User: How does a nanobody grip a site that mixes nonpolar side chains, exposed backbone and a lysine-rich loop? The target is Na(+)-translocating NADH-quinone reductase subunit F.

Target sequence: MEFTEEELHYMAMNFIGEELQKMGFEFLAVNSKLKKHPQFVTYKKNEKNIFVLVQASLPPDDYTRLPAIASKMVAHAREQDARVWFAGVGITHADDLSRKPVKGEAYKLLFNGFNFLS

Starting nanobody: EVQLVESGGGLVQPGGSLRLSCAASGFEFEPDLNIHWVRRAPGKGEELVARLYSFIGNTYYADSVKGRFTISADISKNTAYLQMNSLRVEDTAVYYCAREKDDDEVLISVDPDLHWGQGTLVTVSS

Computed backbone of the complex, before any changes:
Amino acid sequence: MEFTEEELHYMAMNFIGEELQKMGFEFLAVNSKLKKHPQFVTYKKNEKNIFVLVQASLPPDDYTRLPAIASKMVAHAREQDARVWFAGVGITHADDLSRKPVKGEAYKLLFNGFNFLS
Amino acid sequence: EVQLVESGGGLVQPGGSLRLSCAASGFEFEPDLNIHWVRRAPGKGEELVARLYSFIGNTYYADSVKGRFTISADISKNTAYLQMNSLRVEDTAVYYCAREKDDDEVLISVDPDLHWGQGTLVTVSS
Repeated sequence: MEFTEEELHYMAMNFIGEELQKMGFEFLAVNSKLKKHPQFVTYKKNEKNIFVLVQASLPPDDYTRLPAIASKMVAHAREQDARVWFAGVGITHADDLSRKPVKGEAYKLLFNGFNFLS
Repeated sequence: EVQLVESGGGLVQPGGSLRLSCAASGFEFEPDLNIHWVRRAPGKGEELVARLYSFIGNTYYADSVKGRFTISADISKNTAYLQMNSLRVEDTAVYYCAREKDDDEVLISVDPDLHWGQGTLVTVSS
């Protein structure tokens, strides 16, 4: 059984949300539904807020490819004196990185760090 | 009909406590629930009081309520809560629980677009 787009989105958001918390960020806002951006608005004392874009991708798509709304988000963040980070998350079958994940079987999350868009 | 139903409001003296509940009606809360408590005082706009992003246990509190209010959820009971302690007259408001609208429109906004419940009145008065 295949994962839905919504399920893949939540998997990516949960992973990135935990990464952000480990880095000491607080979340001022969370947009958790598909197509709602940015996914996280973060705060850390004495630092600019960060608008974090999170995008799940499946093989064979390049999970590091910037989302279509990246330039609009950078413009929006500039108006609010905030930075923009992108977190691309590839989701694959555990046994084969070129294979899509299957419900009930082991899967793997691929993440090559944040891309600092501003 | 899919809706959020608040309860637990009432009249309380300053320094008192109330526990608000927010129950899902016609649907079940998702495991990664992103639930908000928003209040609207007479003659004032809306204020985000607290937010819980439940799967990772992340919480947000407005400065005006930090240390006095606690947001929580019991997913198995389809209910979220706001425990309000050390209540003050300025906490008097209608309290709403709110959840992101479930539509497929692209949105670029630092504030989520929320669907509110009907609200429950909290009055703090001696």

Advisor: It has to repay the cost of displacing water with close packing and well-placed polar partners. All structures and outcomes here are predictions, and none rests on a binding measurement. Numbering runs sequentially along each chain, with no antibody scheme. Each candidate is made from and compared with the reference, the best design so far.

User: What does D32H/Y53I/E100T/D103F do?

Advisor: It is predicted to destabilize the complex greatly. Originally, binder D32 contacts target Y10, binder Y53 contacts target V30 and F40, binder E100 hydrogen-bonds to target S32 and K33, and binder D103 forms a salt bridge with target K36. Losing polar partners may hurt, but the candidate has no reliable pose to confirm this.

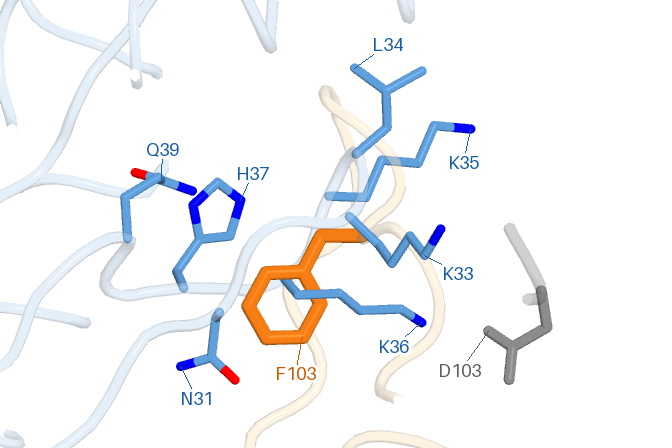
D103F overlaid on the earlier pose near target K33 and K36, with the old side chain gray, the new orange and target residues blue. Each close-up shows one of several predicted models, with close polar atoms joined by dashes; some don't hold up in repeat predictions, and the text doesn't count them.

User: And Y53T/V106E?

Advisor: This is expected to be a stronger binder and becomes the reference. In CDR2, T53 gives up target F40 and only grazes V30. In CDR3, E106 keeps valine's contact with target K35 and adds H37. Binder R51 also gains a hydrogen bond to the target's L28 backbone. Glutamate plausibly suits the lysine-rich loop, though neither mutation is tested alone.

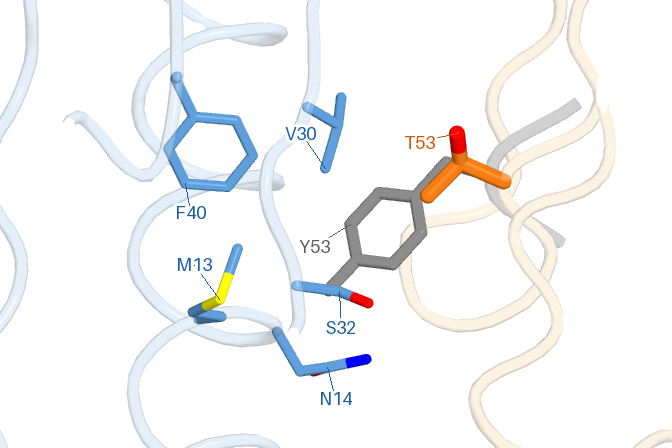
Y53T beside target V30 and F40.

User: What about R51W/E105D/I108Y/V110N?

Advisor: A much weaker binder is expected, with no dependable pose. In the reference, binder R51 hydrogen-bonds to the backbone of target F27 and L28, and binder E105's backbone bonds to target K36. Binder I108 lies against the target helix around M73, and binder V110 against target V41, F51 and Q80. Any of these could be disturbed.

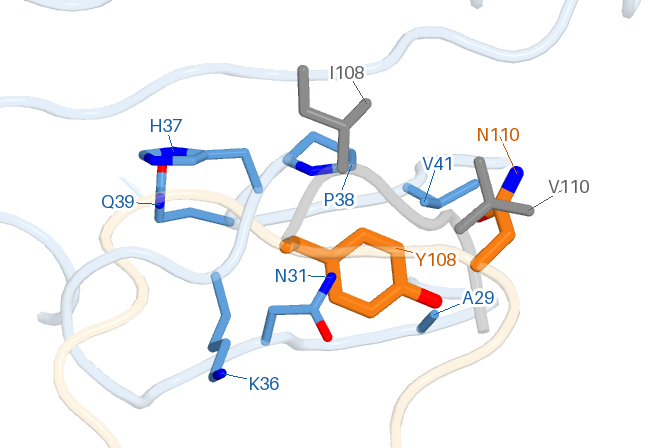
I108Y/V110N overlaid on the earlier pose near target H37 and V41.

User: How does R51Y/T53W/L107D/P112N fare?

Advisor: It is predicted to destabilize the complex severely. Binder W53 reaches target Y10 and F40, but binder Y51 trades arginine's backbone partners for target V30 and S32. Binder D107 keeps its backbone bonds while losing packing against target K36, and binder N112 only brushes target A29, where proline packs. The losses apparently outweigh the gains.

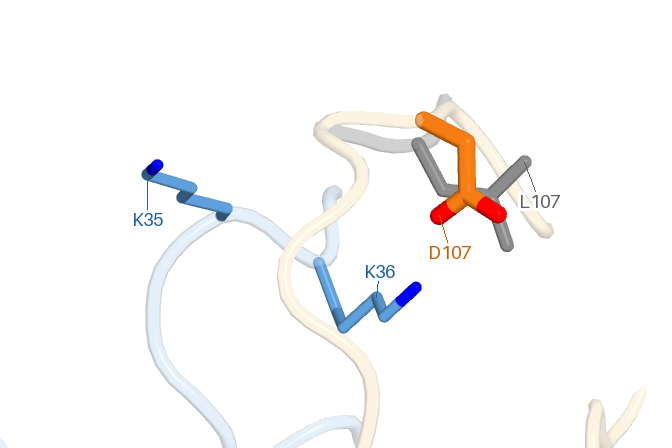
L107D beside target K35 and K36.

User: And R51K/D103G/E106D/V110K?

Advisor: This is expected to be a far weaker binder, and its placement is uncertain. Glycine cannot keep the salt bridge to target K36, and lysine may put a charge against nonpolar target V41 and F51. The other two mutations could also contribute.

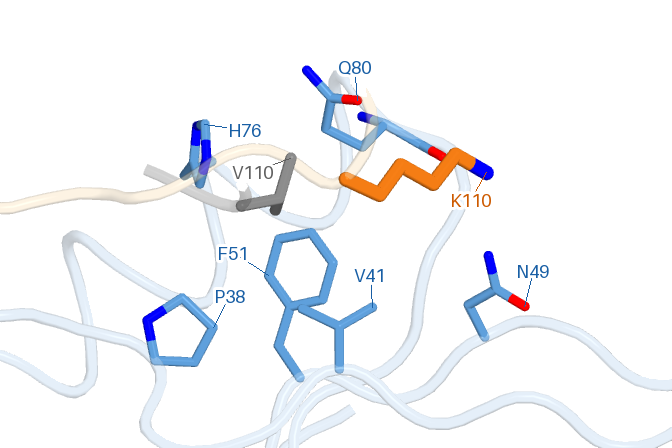
V110K near target V41, F51 and Q80.

User: What happens with E105D/V110I?

Advisor: The pair is predicted to destabilize the complex sharply, leaving no trustworthy pose. Both mutations are conservative, and the reference's contacts with target K36, V41, F51 and Q80 do not explain so large an effect.

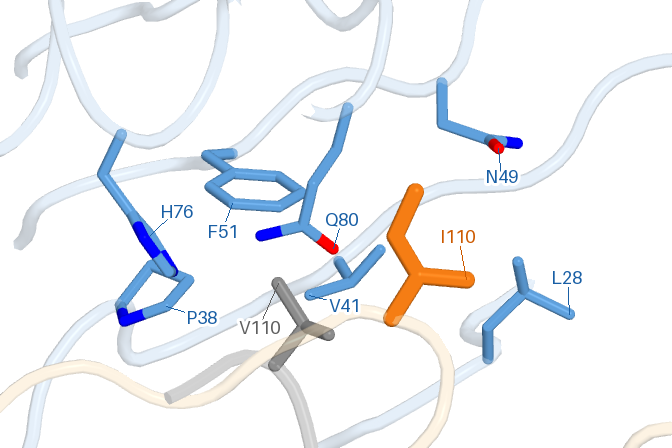
V110I near target V41, F51 and Q80.

User: And I108L alone?

Advisor: A much weaker binder is expected, again without a reliable pose. Binder I108 rests on target I69, K72, M73 and H76. Leucine is the same size but branches differently, so shape seems to matter in this reference's arrangement of CDR3.

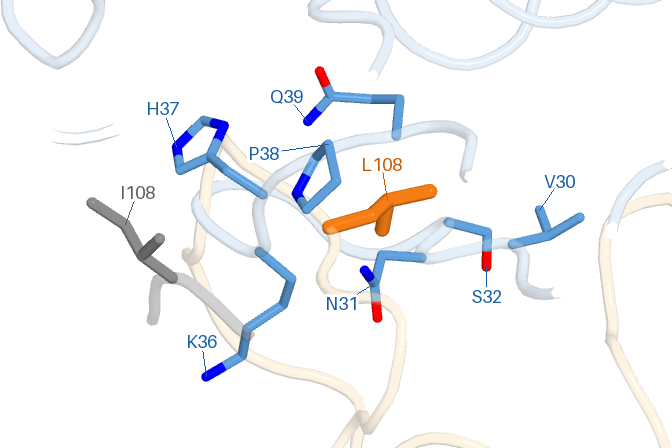
I108L overlaid on the earlier pose near target N31, K36 and H37.

User: What does F55N/D103T do?

Advisor: It is predicted to destabilize the complex, and the pose moves. Binder N55 loses phenylalanine's packing against target M13, instead contacting Y10 and hydrogen-bonding to S32. Binder T103 replaces the salt bridge to target K36 with a backbone hydrogen bond. Reduced nonpolar contact may be the cost, but the two effects are not separated.

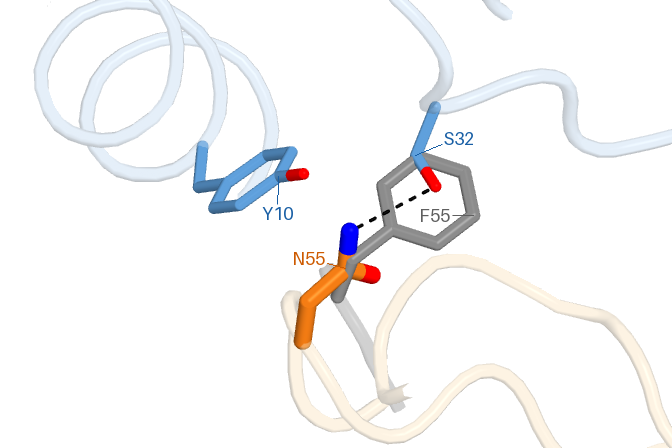
F55N near target Y10 and S32, with the old binder overlaid on the new pose.

User: How about T53F/F55L?

Advisor: This pair is predicted to stabilize the complex and is carried forward. In a shifted pose, binder F53 lies along the target strand from F27 to V30, which threonine hardly reaches. Binder L55 fits against target Y10, M13 and N14, leaving phenylalanine's contact with S32. Together they seem to cover strand and helix better.

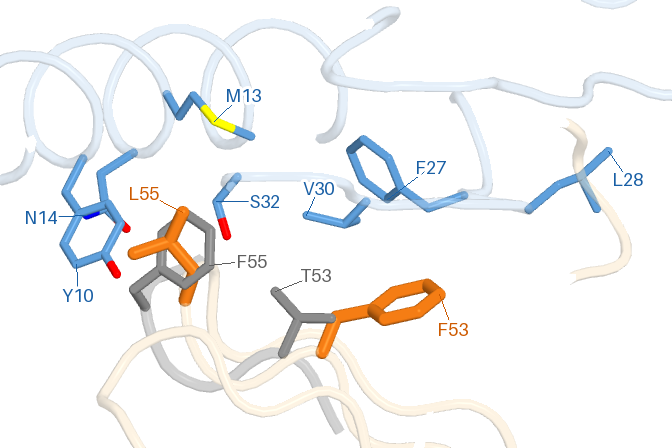
T53F/F55L among target Y10, M13, F27 and V30.

User: What does V110I do on this reference?

Advisor: Predicted stability is essentially unchanged, so the reference stays. Valine here contacts target V41, and isoleucine adds F51 and Q80 without evident benefit.

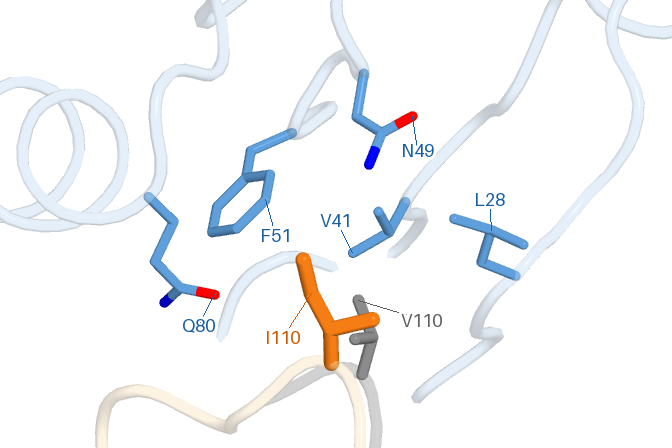
V110I beside target V41, F51 and Q80.

User: And E105Q?

Advisor: It is expected to bind about equally well and is not kept. Either residue hydrogen-bonds to target K36 through its own backbone, which may be why the charge matters little.

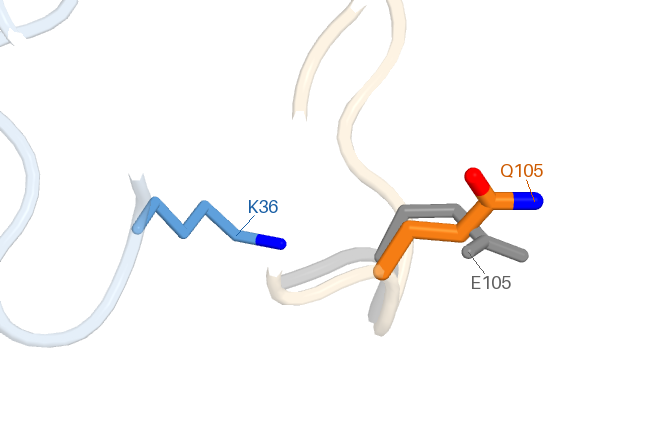
E105Q beside target K36.

User: What about E28K/P31D/L55A/E106I?

Advisor: A far weaker binder is expected, with no credible pose. Binder E28 has no lasting target contact, but binder P31 and L55 both pack against target Y10. Binder E106 by now pairs with the backbone of target H37 and forms a salt bridge with K72. Losing that charge and the helix packing could both hurt.

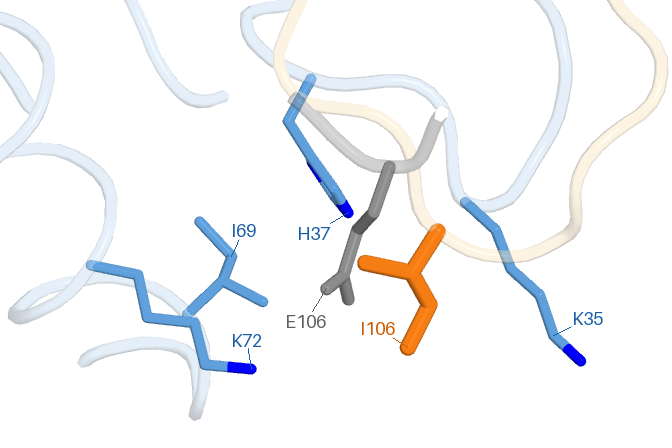
E106I near target H37, I69 and K72.

User: And D103T alone?

Advisor: It is predicted to stabilize the complex and joins the reference. Threonine loses the salt bridge to target K36 but keeps the backbone hydrogen bond. Binder D104 gains its own backbone bond to that lysine, and binder I108 gains packing against target H37, so the loop may settle better. This casts suspicion on F55N in the earlier pair, although the reference differs.

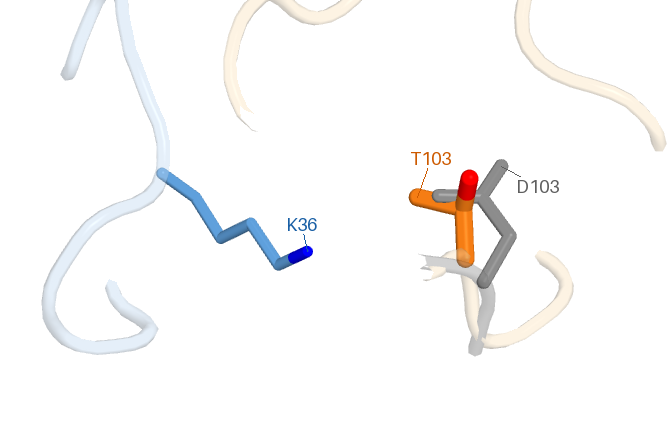
D103T beside target K36.

User: How does D32G/F53Y/L55D/D104T fare?

Advisor: It is predicted to destabilize the complex greatly. Binder G32 loses aspartate's hydrogen bonds to target Y10 and S32 and its salt bridge to K33. Binder D55 trades helix packing for a hydrogen bond to target N14, and binder T104 only skims target K36. New bonds from binder Y53 to the target's F27 and L28 backbone apparently cannot compensate.

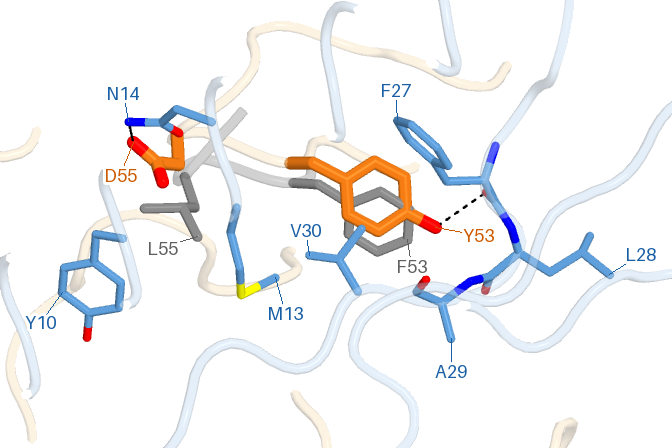
F53Y/L55D among target Y10, N14, F27 and L28.

User: And E105D/I108L/S109G/V110I?

Advisor: This is expected to be a stronger binder and becomes the reference. Binder D105 keeps its backbone bond to target K36. Binder L108 keeps packing against target N31 and K36 and backbone bonds to H37 and H76, but loses H37 packing. Binder G109, like serine, makes only glancing contact, and binder I110 exchanges target V41 for L28 while retaining F51.

Three of these mutations appear in earlier, much poorer candidates. Binder position 108 has since changed surroundings, and glycine may let the loop adjust, but no single mutation can take the credit.

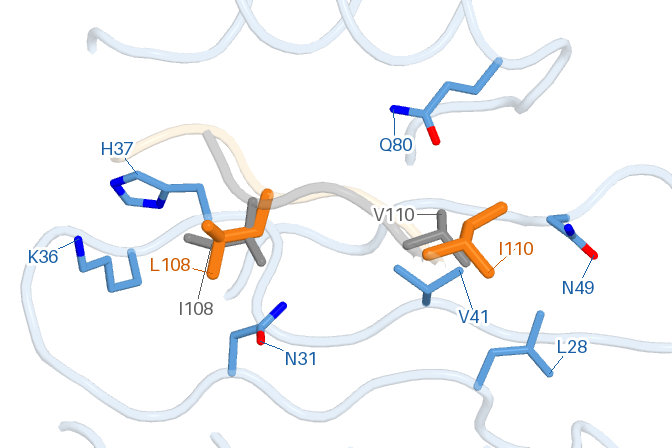
I108L/V110I among target L28, N31, K36 and H37.

User: Which design is best overall?

Advisor: The current reference, carrying Y53F/F55L/D103T/E105D/V106E/I108L/S109G/V110I, which is expected to be a far stronger binder than the start.

Final sequence: EVQLVESGGGLVQPGGSLRLSCAASGFEFEPDLNIHWVRRAPGKGEELVARLFSLIGNTYYADSVKGRFTISADISKNTAYLQMNSLRVEDTAVYYCAREKDTDDELLGIDPDLHWGQGTLVTVSS

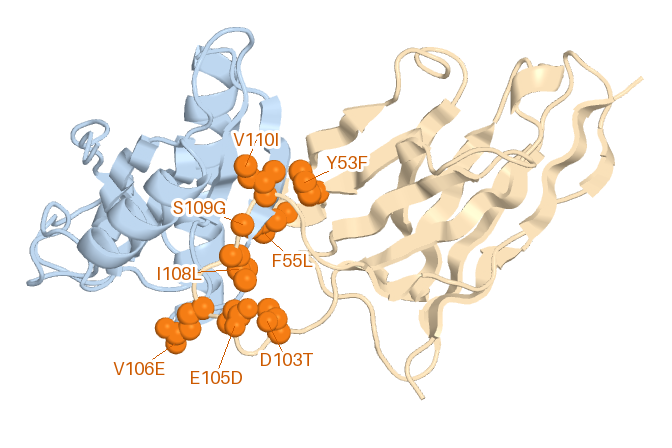
The final complex, with the target pale blue, the binder pale orange and side chains that differ from the start as orange spheres.

User: What does this target want from a binder?

Advisor: The predictions favor nonpolar CDR2 residues, F53, L55 and I56, covering the target's F27 to V30 strand and neighboring helix. Around them, binder R51 and N34 hydrogen-bond to the strand's backbone, and binder E30 and D32 pair with target K33.

In CDR3, they favor backbone bonds from positions 103, 105, 106 and 108 to target K36 and H37, with threonine at binder position 103, probably glutamate at 106, and nonpolar side chains at 107, 108 and 110.

They disfavor candidates that replace binder R51 or D32, or put polar residues at 55 or 110, though that evidence comes from combined mutations. Even conservative CDR3 mutations need reassessing whenever the pose or their neighbors change.